Reading a minibinder's interface with an S24 family peptidase

The surface we are looking at belongs to an S24 family peptidase from Pasteurellaceae, and the sequence shown may be just one domain of it. It is a patch of strands, loops and short helical segments, with hydrophobic side chains near the middle and charged ones toward the edge. A helical minibinder of 93 residues covers it.

The target sequence is: MEGKVTPTTHQNSNFIASNDETFVEIEDCREVRLSAGTGAFNSDYEEINTTKIERAWLQSRRLKAKDCAIFLVSGESMYPTLKDGEEIIVDRSKRELIEGKILVLNHNGAMLVKKVQFTYNGVELISDNPSYRPLKLDAEEANSLIIIGQVVRGYRNF

The starting binder is: QTEEERERLREVLDFLVIARRGWRRYTPSERRQVARQAIALLDNLEEFNESQLRVLLQIATRMMEDKDEEVRQEGRELYAQVEIAYEEVRRRQ

Here is the predicted structure of the unmutated complex.
Amino acid sequence: MEGKVTPTTHQNSNFIASNDETFVEIEDCREVRLSAGTGAFNSDYEEINTTKIERAWLQSRRLKAKDCAIFLVSGESMYPTLKDGEEIIVDRSKRELIEGKILVLNHNGAMLVKKVQFTYNGVELISDNPSYRPLKLDAEEANSLIIIGQVVRGYRNF
Amino acid sequence: QTEEERERLREVLDFLVIARRGWRRYTPSERRQVARQAIALLDNLEEFNESQLRVLLQIATRMMEDKDEEVRQEGRELYAQVEIAYEEVRRRQ
């Protein structure tokens, strides 16, 4: 019996092994847009898509690939920090309200990207775009927030 | 007005998709909040197309698998109601 005893091309084998070491997969949620609630709805939500990200970058930030997902920003509320259509990496293990962090959260059905600031009796949800007023929440309202995760990376194209 | 309401409903659905994908990260209390948001959509099922109704069935299925009895019970209710609407939309195609 002869087989294809041609060694798997050295380049292909090395490339595959290198990709396994250099990149890791994270969940791809880009079909679900964030901000103002104007997301495109895709019937392929049944499928869980992934995308690759550099393992070294995750390690340098002490992030776990299983906790991270990529999202697409929708709307202008975090302009100029985040622009409509930009991609962001969200760490879904980071669900604490921490001042100065950019959070993805749900408030009464709305999925928002905001910073937070503590107040005497609650929190404010802050837009970096000055055209958007802070949303003031009392303690009960703040306790009803569902934090999806913390934005840990943005991508800017020019 | 109707477009504004449709947009609000889509926004809730988008959140439910994200919540489903991260389901195990949430506390029972948070999952009950997600479930209540899903149940609230029942009053407006006629506003959803076939694909959106199918996603709602997927969300209901996840709820029916939850450890929390209240979430499971709401999942069964959601599934039953959405299934009726889903079949009606498919019949009209």

Every structure and outcome here is computed, with a model judging each interface in place of any measurement.

At the start, the binder's first helix lays Phe15 and Ile18 against target residues including Phe71, Met111, Ile146 and Ile148, while its Arg21 and Arg25 pair with acidic groups. The second and third helices add flanking contacts. Each trial makes a few swaps in the best binder so far, the parent sequence, and is compared with it.

Trial 1 swaps Glu11 to Arg and Ile18 to Ala, both in the first helix. The predicted effect is strongly negative. Ile18 reaches the target's Cys29, Val32, Phe71, Met111 and Ile148, whereas alanine keeps only Phe71. Arg11 leaves target Ala110 and just grazes Gly109, and the binder shifts. Lost hydrophobic bulk is a plausible cause, though the swaps cannot be separated.

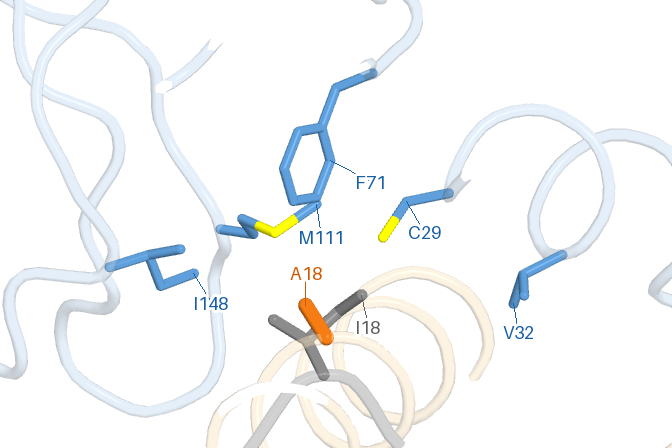
Ile18 to Ala, with the old side chain gray, the new one orange, and target residues including Cys29, Val32 and Phe71 blue. Each close-up shows one of several predicted models, with close polar atoms joined by dashes; the text counts only contacts that most of the models share.

In trial 2, Val12 goes to Thr and Tyr26 to Arg, and the predicted effect is again strongly negative. In the parent, Val12 touches target Gly109, and Tyr26, in the loop after the first helix, rests against target Arg95 and Ile146. The variant cannot be placed reliably, so we have no new contacts to read. An arginine beside Arg95 might be repelled.

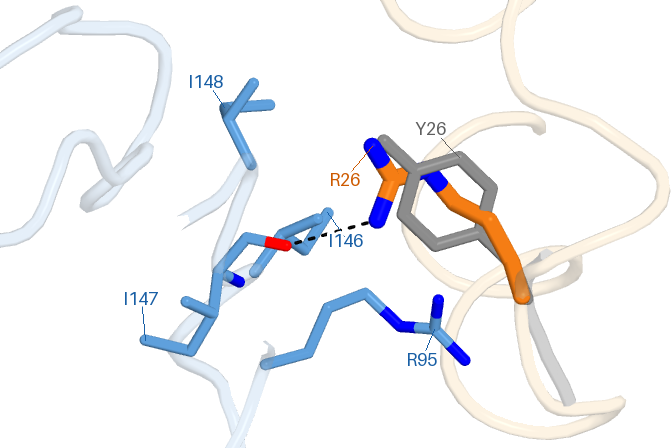
Tyr26 to Arg, near target Arg95 and Ile146.

Trial 3 combines Glu7 to Pro, Glu11 to Lys and Phe15 to Leu, for a negative predicted effect. Leu15 still meets the target's Asn106 and Ile146 but falls short of Ile148, and Lys11 trades Ala110 for a faint touch on Gly109. Position 7 only brushes target Gly37 either way, although proline can disturb a helix. The binder moves, and its Ile18 loses target Met111.

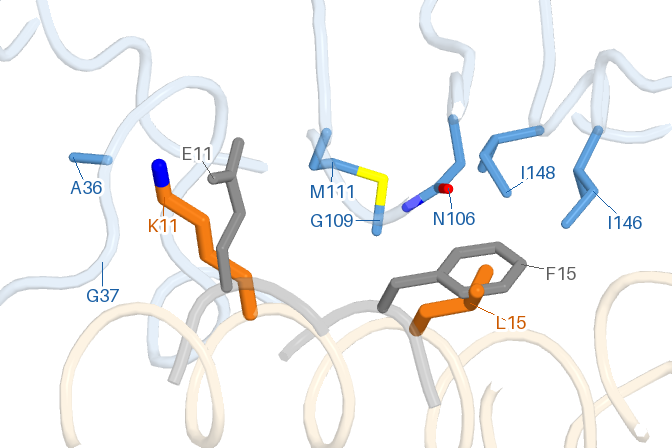
Phe15 to Leu and Glu11 to Lys, with target Asn106, Gly109, Ile146 and Ile148.

Trial 4 takes Asp14 to Leu and, in the second helix, Gln33 to Ile and Gln37 to Ala. The predicted effect is negative. Leu14 touches target Val32 just as aspartate does, and Ile33 adds Ile146 to its contact with Ser144. Ala37, however, cannot make glutamine's hydrogen bond to target Asn106, and binder Ile18 loses Val32. Those losses may outweigh the added hydrophobic surface.

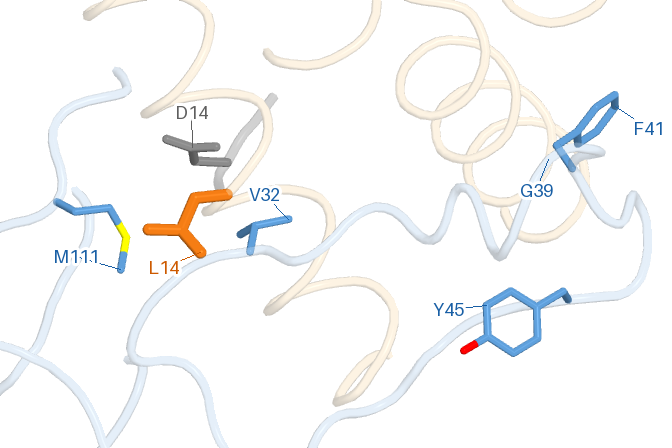
Asp14 to Leu, near target Val32, Phe41 and Met111.

Trial 5 swaps Glu11 to Asn and Gly22 to Asp. Here the predicted effect is positive. Asn11 leaves target Ala110 to lie against Met111 and hydrogen bond to its backbone, a natural job for a short amide. Where glycine makes no lasting contact, Asp22 forms a salt bridge with target Arg92, despite the like charge of Glu27 nearby. Either swap could be responsible, and both enter the parent sequence.

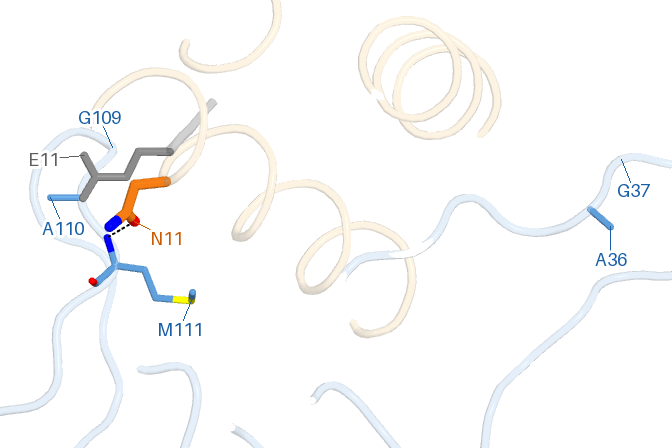
Glu11 to Asn, beside target Ala110 and Met111.

With Asn11 to Arg, Asp22 to Leu and Val55 to Ile in trial 6, the predicted effect is negative by a wide margin. No dependable binding arrangement emerges. The swaps remove the amide that bonds to target Met111 and the charge that pairs with Arg92, which probably matters more than the change at Val55, a third-helix residue without a stable contact in this parent.

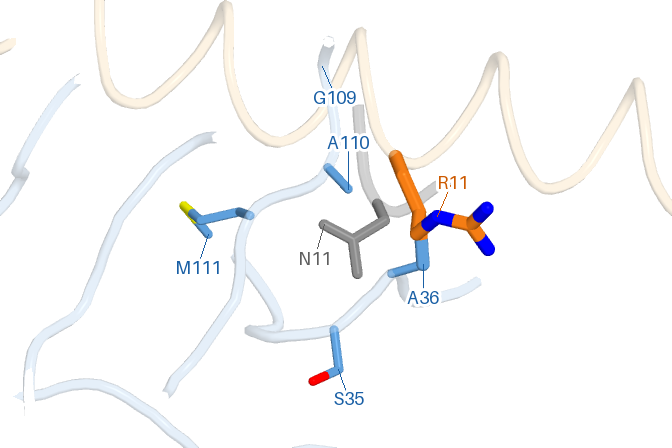
Asn11 to Arg, near target Gly109, Ala110 and Met111.

Trial 7 tries Arg21 to Met and Ser51 to Ala, and the predicted effect is about neutral. Methionine gives up the salt bridge to target Glu27 but nestles against Glu27, Cys29, Ile48 and Arg92, so nonpolar contact may compensate for the lost charge pair. Position 51 stays clear of the target in both versions. The parent sequence stands.

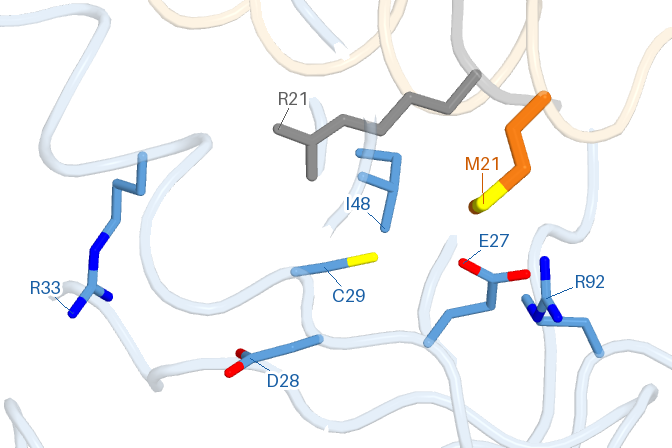
Arg21 to Met, among target Glu27, Cys29, Ile48 and Arg92.

For trial 8, we have Arg25 to Ala, Ser51 to Asn and Gln52 to Glu. The predicted effect is large and negative. Arg25 forms a salt bridge with target Asp67, hydrogen bonds to the backbone of Lys66 and lies along Arg92. Alanine retains only the bond from its own backbone to target Arg95. Positions 51 and 52 have no persistent contacts before or after, making the lost arginine the likeliest cause.

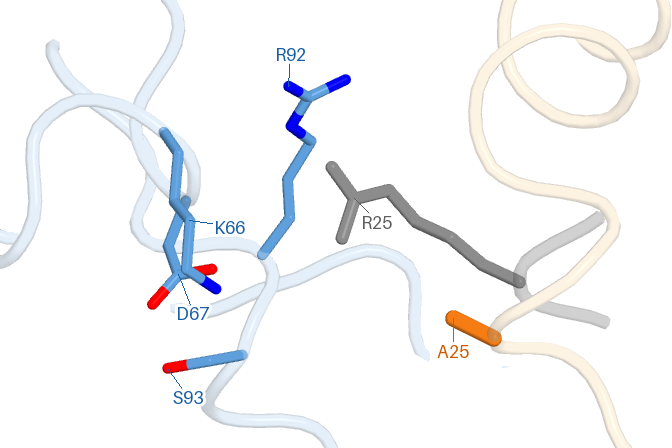
Arg25 to Ala, facing target Lys66, Asp67 and Arg92.

Trial 9 swaps Phe15 to His, Arg20 to Lys and Glu30 to Tyr. This gives a strongly negative predicted effect, and the binder's placement becomes uncertain. Histidine puts a polar ring where phenylalanine meets the target's Ile146 and Ile148. Tyrosine cannot reproduce Glu30's salt bridge to target Arg95, and lysine may not preserve Arg20's to Glu46. Any of these could contribute.

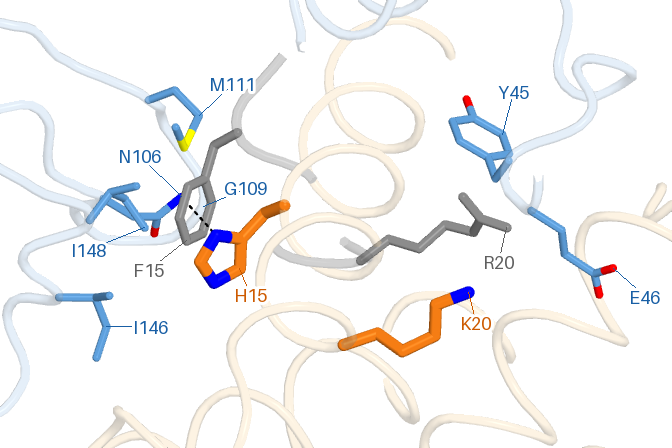
Phe15 to His and Arg20 to Lys, with target Glu46, Asn106, Ile146 and Ile148.

In trial 10, Arg25 becomes Gly and Glu30 becomes Ala, with a strongly negative predicted effect. Gly25 keeps only the backbone bond to target Arg95, and glycine also tends to loosen a helix. Ala30 still touches target Ile146 but has no charge to offer Arg95. Binder Asp22 picks up a salt bridge to Arg95, apparently too little to compensate.

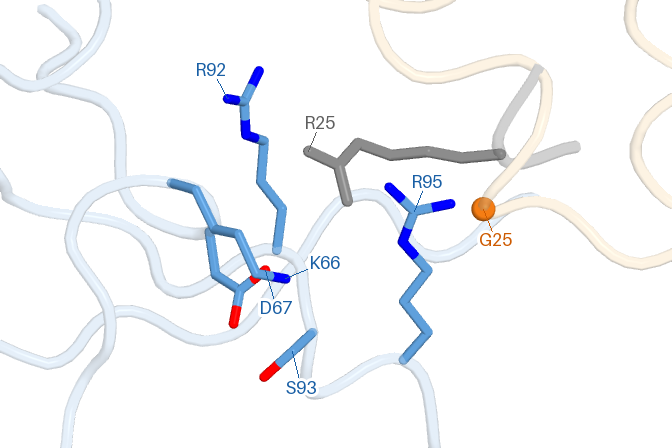
Arg25 to Gly, near target Lys66, Asp67, Arg92 and Arg95.

Trial 11 brings Asp22 to Leu, Gln58 to Lys and Glu65 to Arg. The predicted effect is heavily negative. Leu22 remains against target Arg92 without the salt bridge, and binder Glu30 slips off Ile146. In the third helix, Lys58 gains only glancing contact with the target's Asp44 and Glu46, while position 65 stays uninvolved. I would infer that Arg92 prefers an acidic partner to a merely nonpolar one.

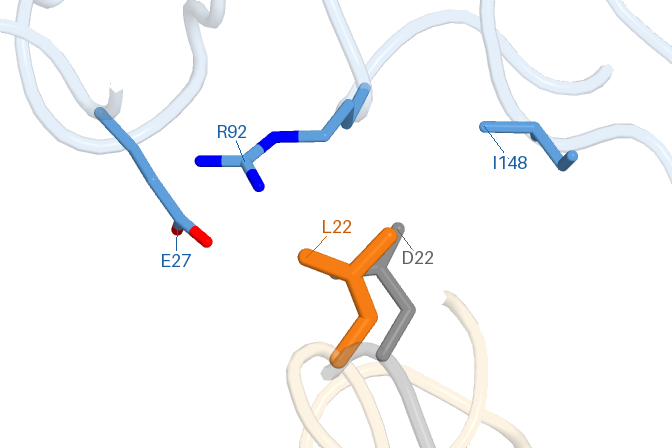
Asp22 to Leu, near target Glu27 and Arg92.

Trial 12 swaps Val12 to Ala, Asp14 to Phe and Thr61 to Arg, and the predicted effect is positive. Asp14 touches only target Val32, but the phenylalanine ring also spreads over Arg33, Phe71 and Met111. Ala12 eases away from target Gly109, which binder Gln37 now meets, and the binder's Ser51 and Gln52 engage Phe41. Position 61 makes no steady contact either way. The ring, reaching farther than Leu14 does in trial 4, is the likeliest contributor, though it is not tested alone. All three swaps join the parent sequence.

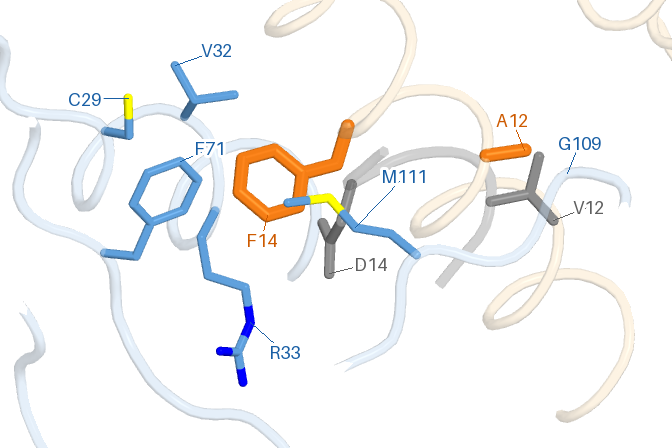
Asp14 to Phe and Val12 to Ala, with target Val32, Arg33, Phe71, Gly109 and Met111.

Trial 13 changes Asn11 to Asp, Arg20 to Leu and Tyr26 to Met. The predicted effect comes out negative. Asp11 finds a salt bridge with target Arg33 but loses Met111, including the backbone hydrogen bond. Met26 only skims target Arg95 and misses Ile146, both of which tyrosine covers. Position 20 is marginal before and after. The new charge pair seems not to repay these losses.

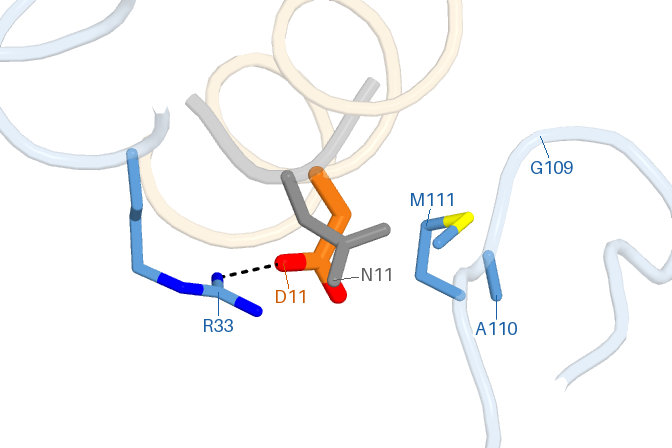
Asn11 to Asp, near target Arg33 and Met111.

Trial 14 pairs Ile18 to Leu with Arg21 to Glu, for a negative predicted effect. Leu18 keeps target Phe71 but loses Cys29, suggesting that side-chain shape matters here. Glu21 replaces the salt bridge to target Glu27 with a like charge, a repulsion that methionine avoids in trial 7. The binder shifts, and its Asn11 lets go of target Met111.

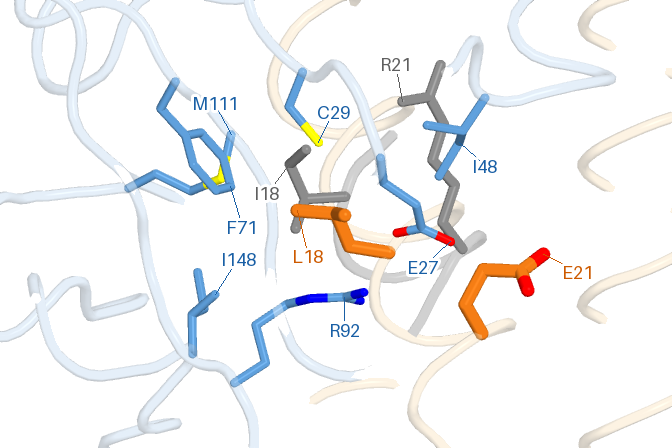
Ile18 to Leu and Arg21 to Glu, with target Glu27, Cys29, Ile48 and Phe71.

In trial 15, Arg25 goes to Tyr and Arg54 to Ser. The predicted effect is negative. Tyrosine preserves much of arginine's network, hydrogen bonding to target Asp67 and the Lys66 backbone and adding Ser93, but it cannot form the salt bridge. In the third helix, Ser54 drops arginine's hydrogen bond to target Ser43. Either loss could explain the result.

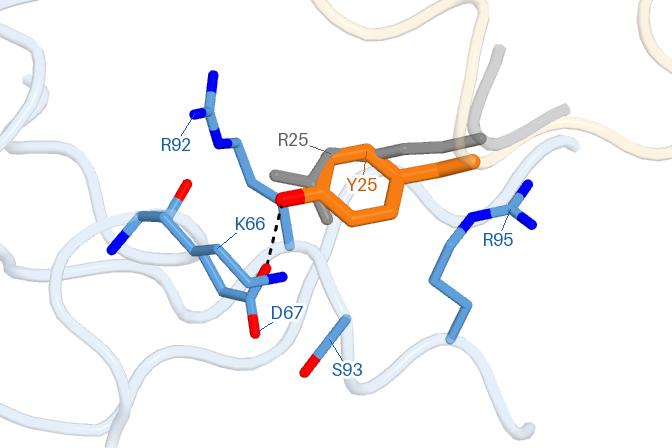
Arg25 to Tyr, among target Lys66, Asp67, Arg92 and Ser93.

Trial 16 swaps Asp22 to Trp and Arg25 to Lys, and the predicted effect is negative. Trp22 leans on target Arg92 without pairing with its charge. Lys25, though positively charged, loses the target's Lys66, Asp67 and Arg92, keeping only the backbone bond to Arg95. Arginine's reach and broad hydrogen-bonding tip may matter as much as its charge.

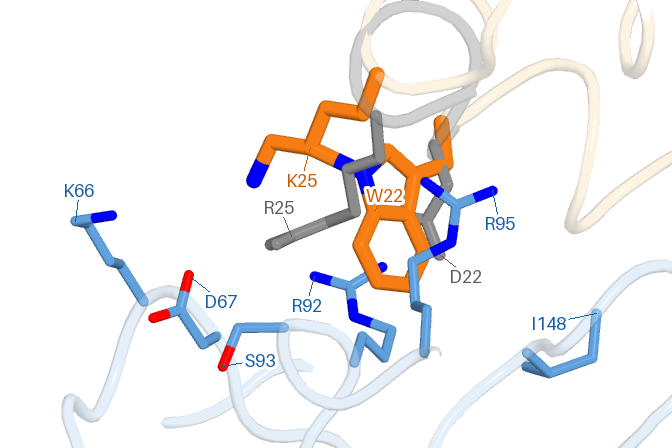
Arg25 to Lys and Asp22 to Trp, with target Lys66, Asp67, Arg92 and Arg95.

The best design overall is the one from trial 12, carrying Asn11, Ala12, Phe14, Asp22 and Arg61. It is predicted to bind better than the start, with a confidently modelled interface.

Its sequence is: QTEEERERLRNALFFLVIARRDWRRYTPSERRQVARQAIALLDNLEEFNESQLRVLLQIARRMMEDKDEEVRQEGRELYAQVEIAYEEVRRRQ

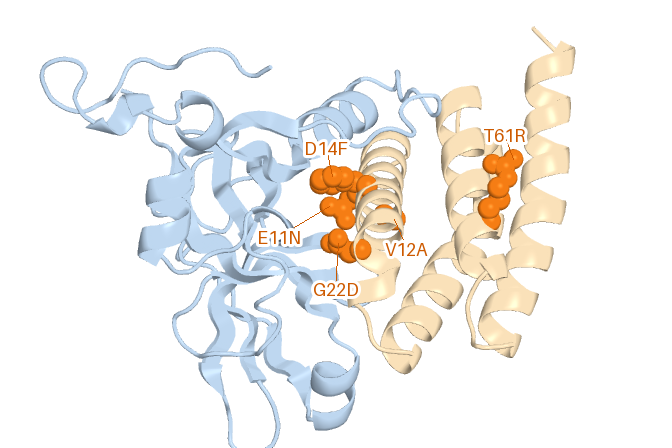
The whole final complex, with the target pale blue, the binder pale orange and side chains that differ from the start as orange spheres.

So what does this target want? Remembering that the swaps come in groups, the predictions favor a first helix with phenylalanines at 14 and 15 and isoleucine at 18, covering the target's Cys29, Val32, Phe71, Met111, Ile146 and Ile148. Around that center, they favor binder Asn11 for the Met111 backbone, Asp22 for Arg92, Arg25 for Asp67 and Lys66, and Tyr26 and Glu30 for Arg95. Binder Gln37 and Arg54 supply flanking hydrogen bonds that look worth keeping, while position 21 appears to accept arginine or methionine.

The predictions argue against shrinking the central hydrophobic residues or making them polar, against a charge at binder position 11, and against an acid at 21 facing target Glu27. They also disfavor trading the acid at 22 for hydrophobic bulk, or replacing Arg25, even with lysine.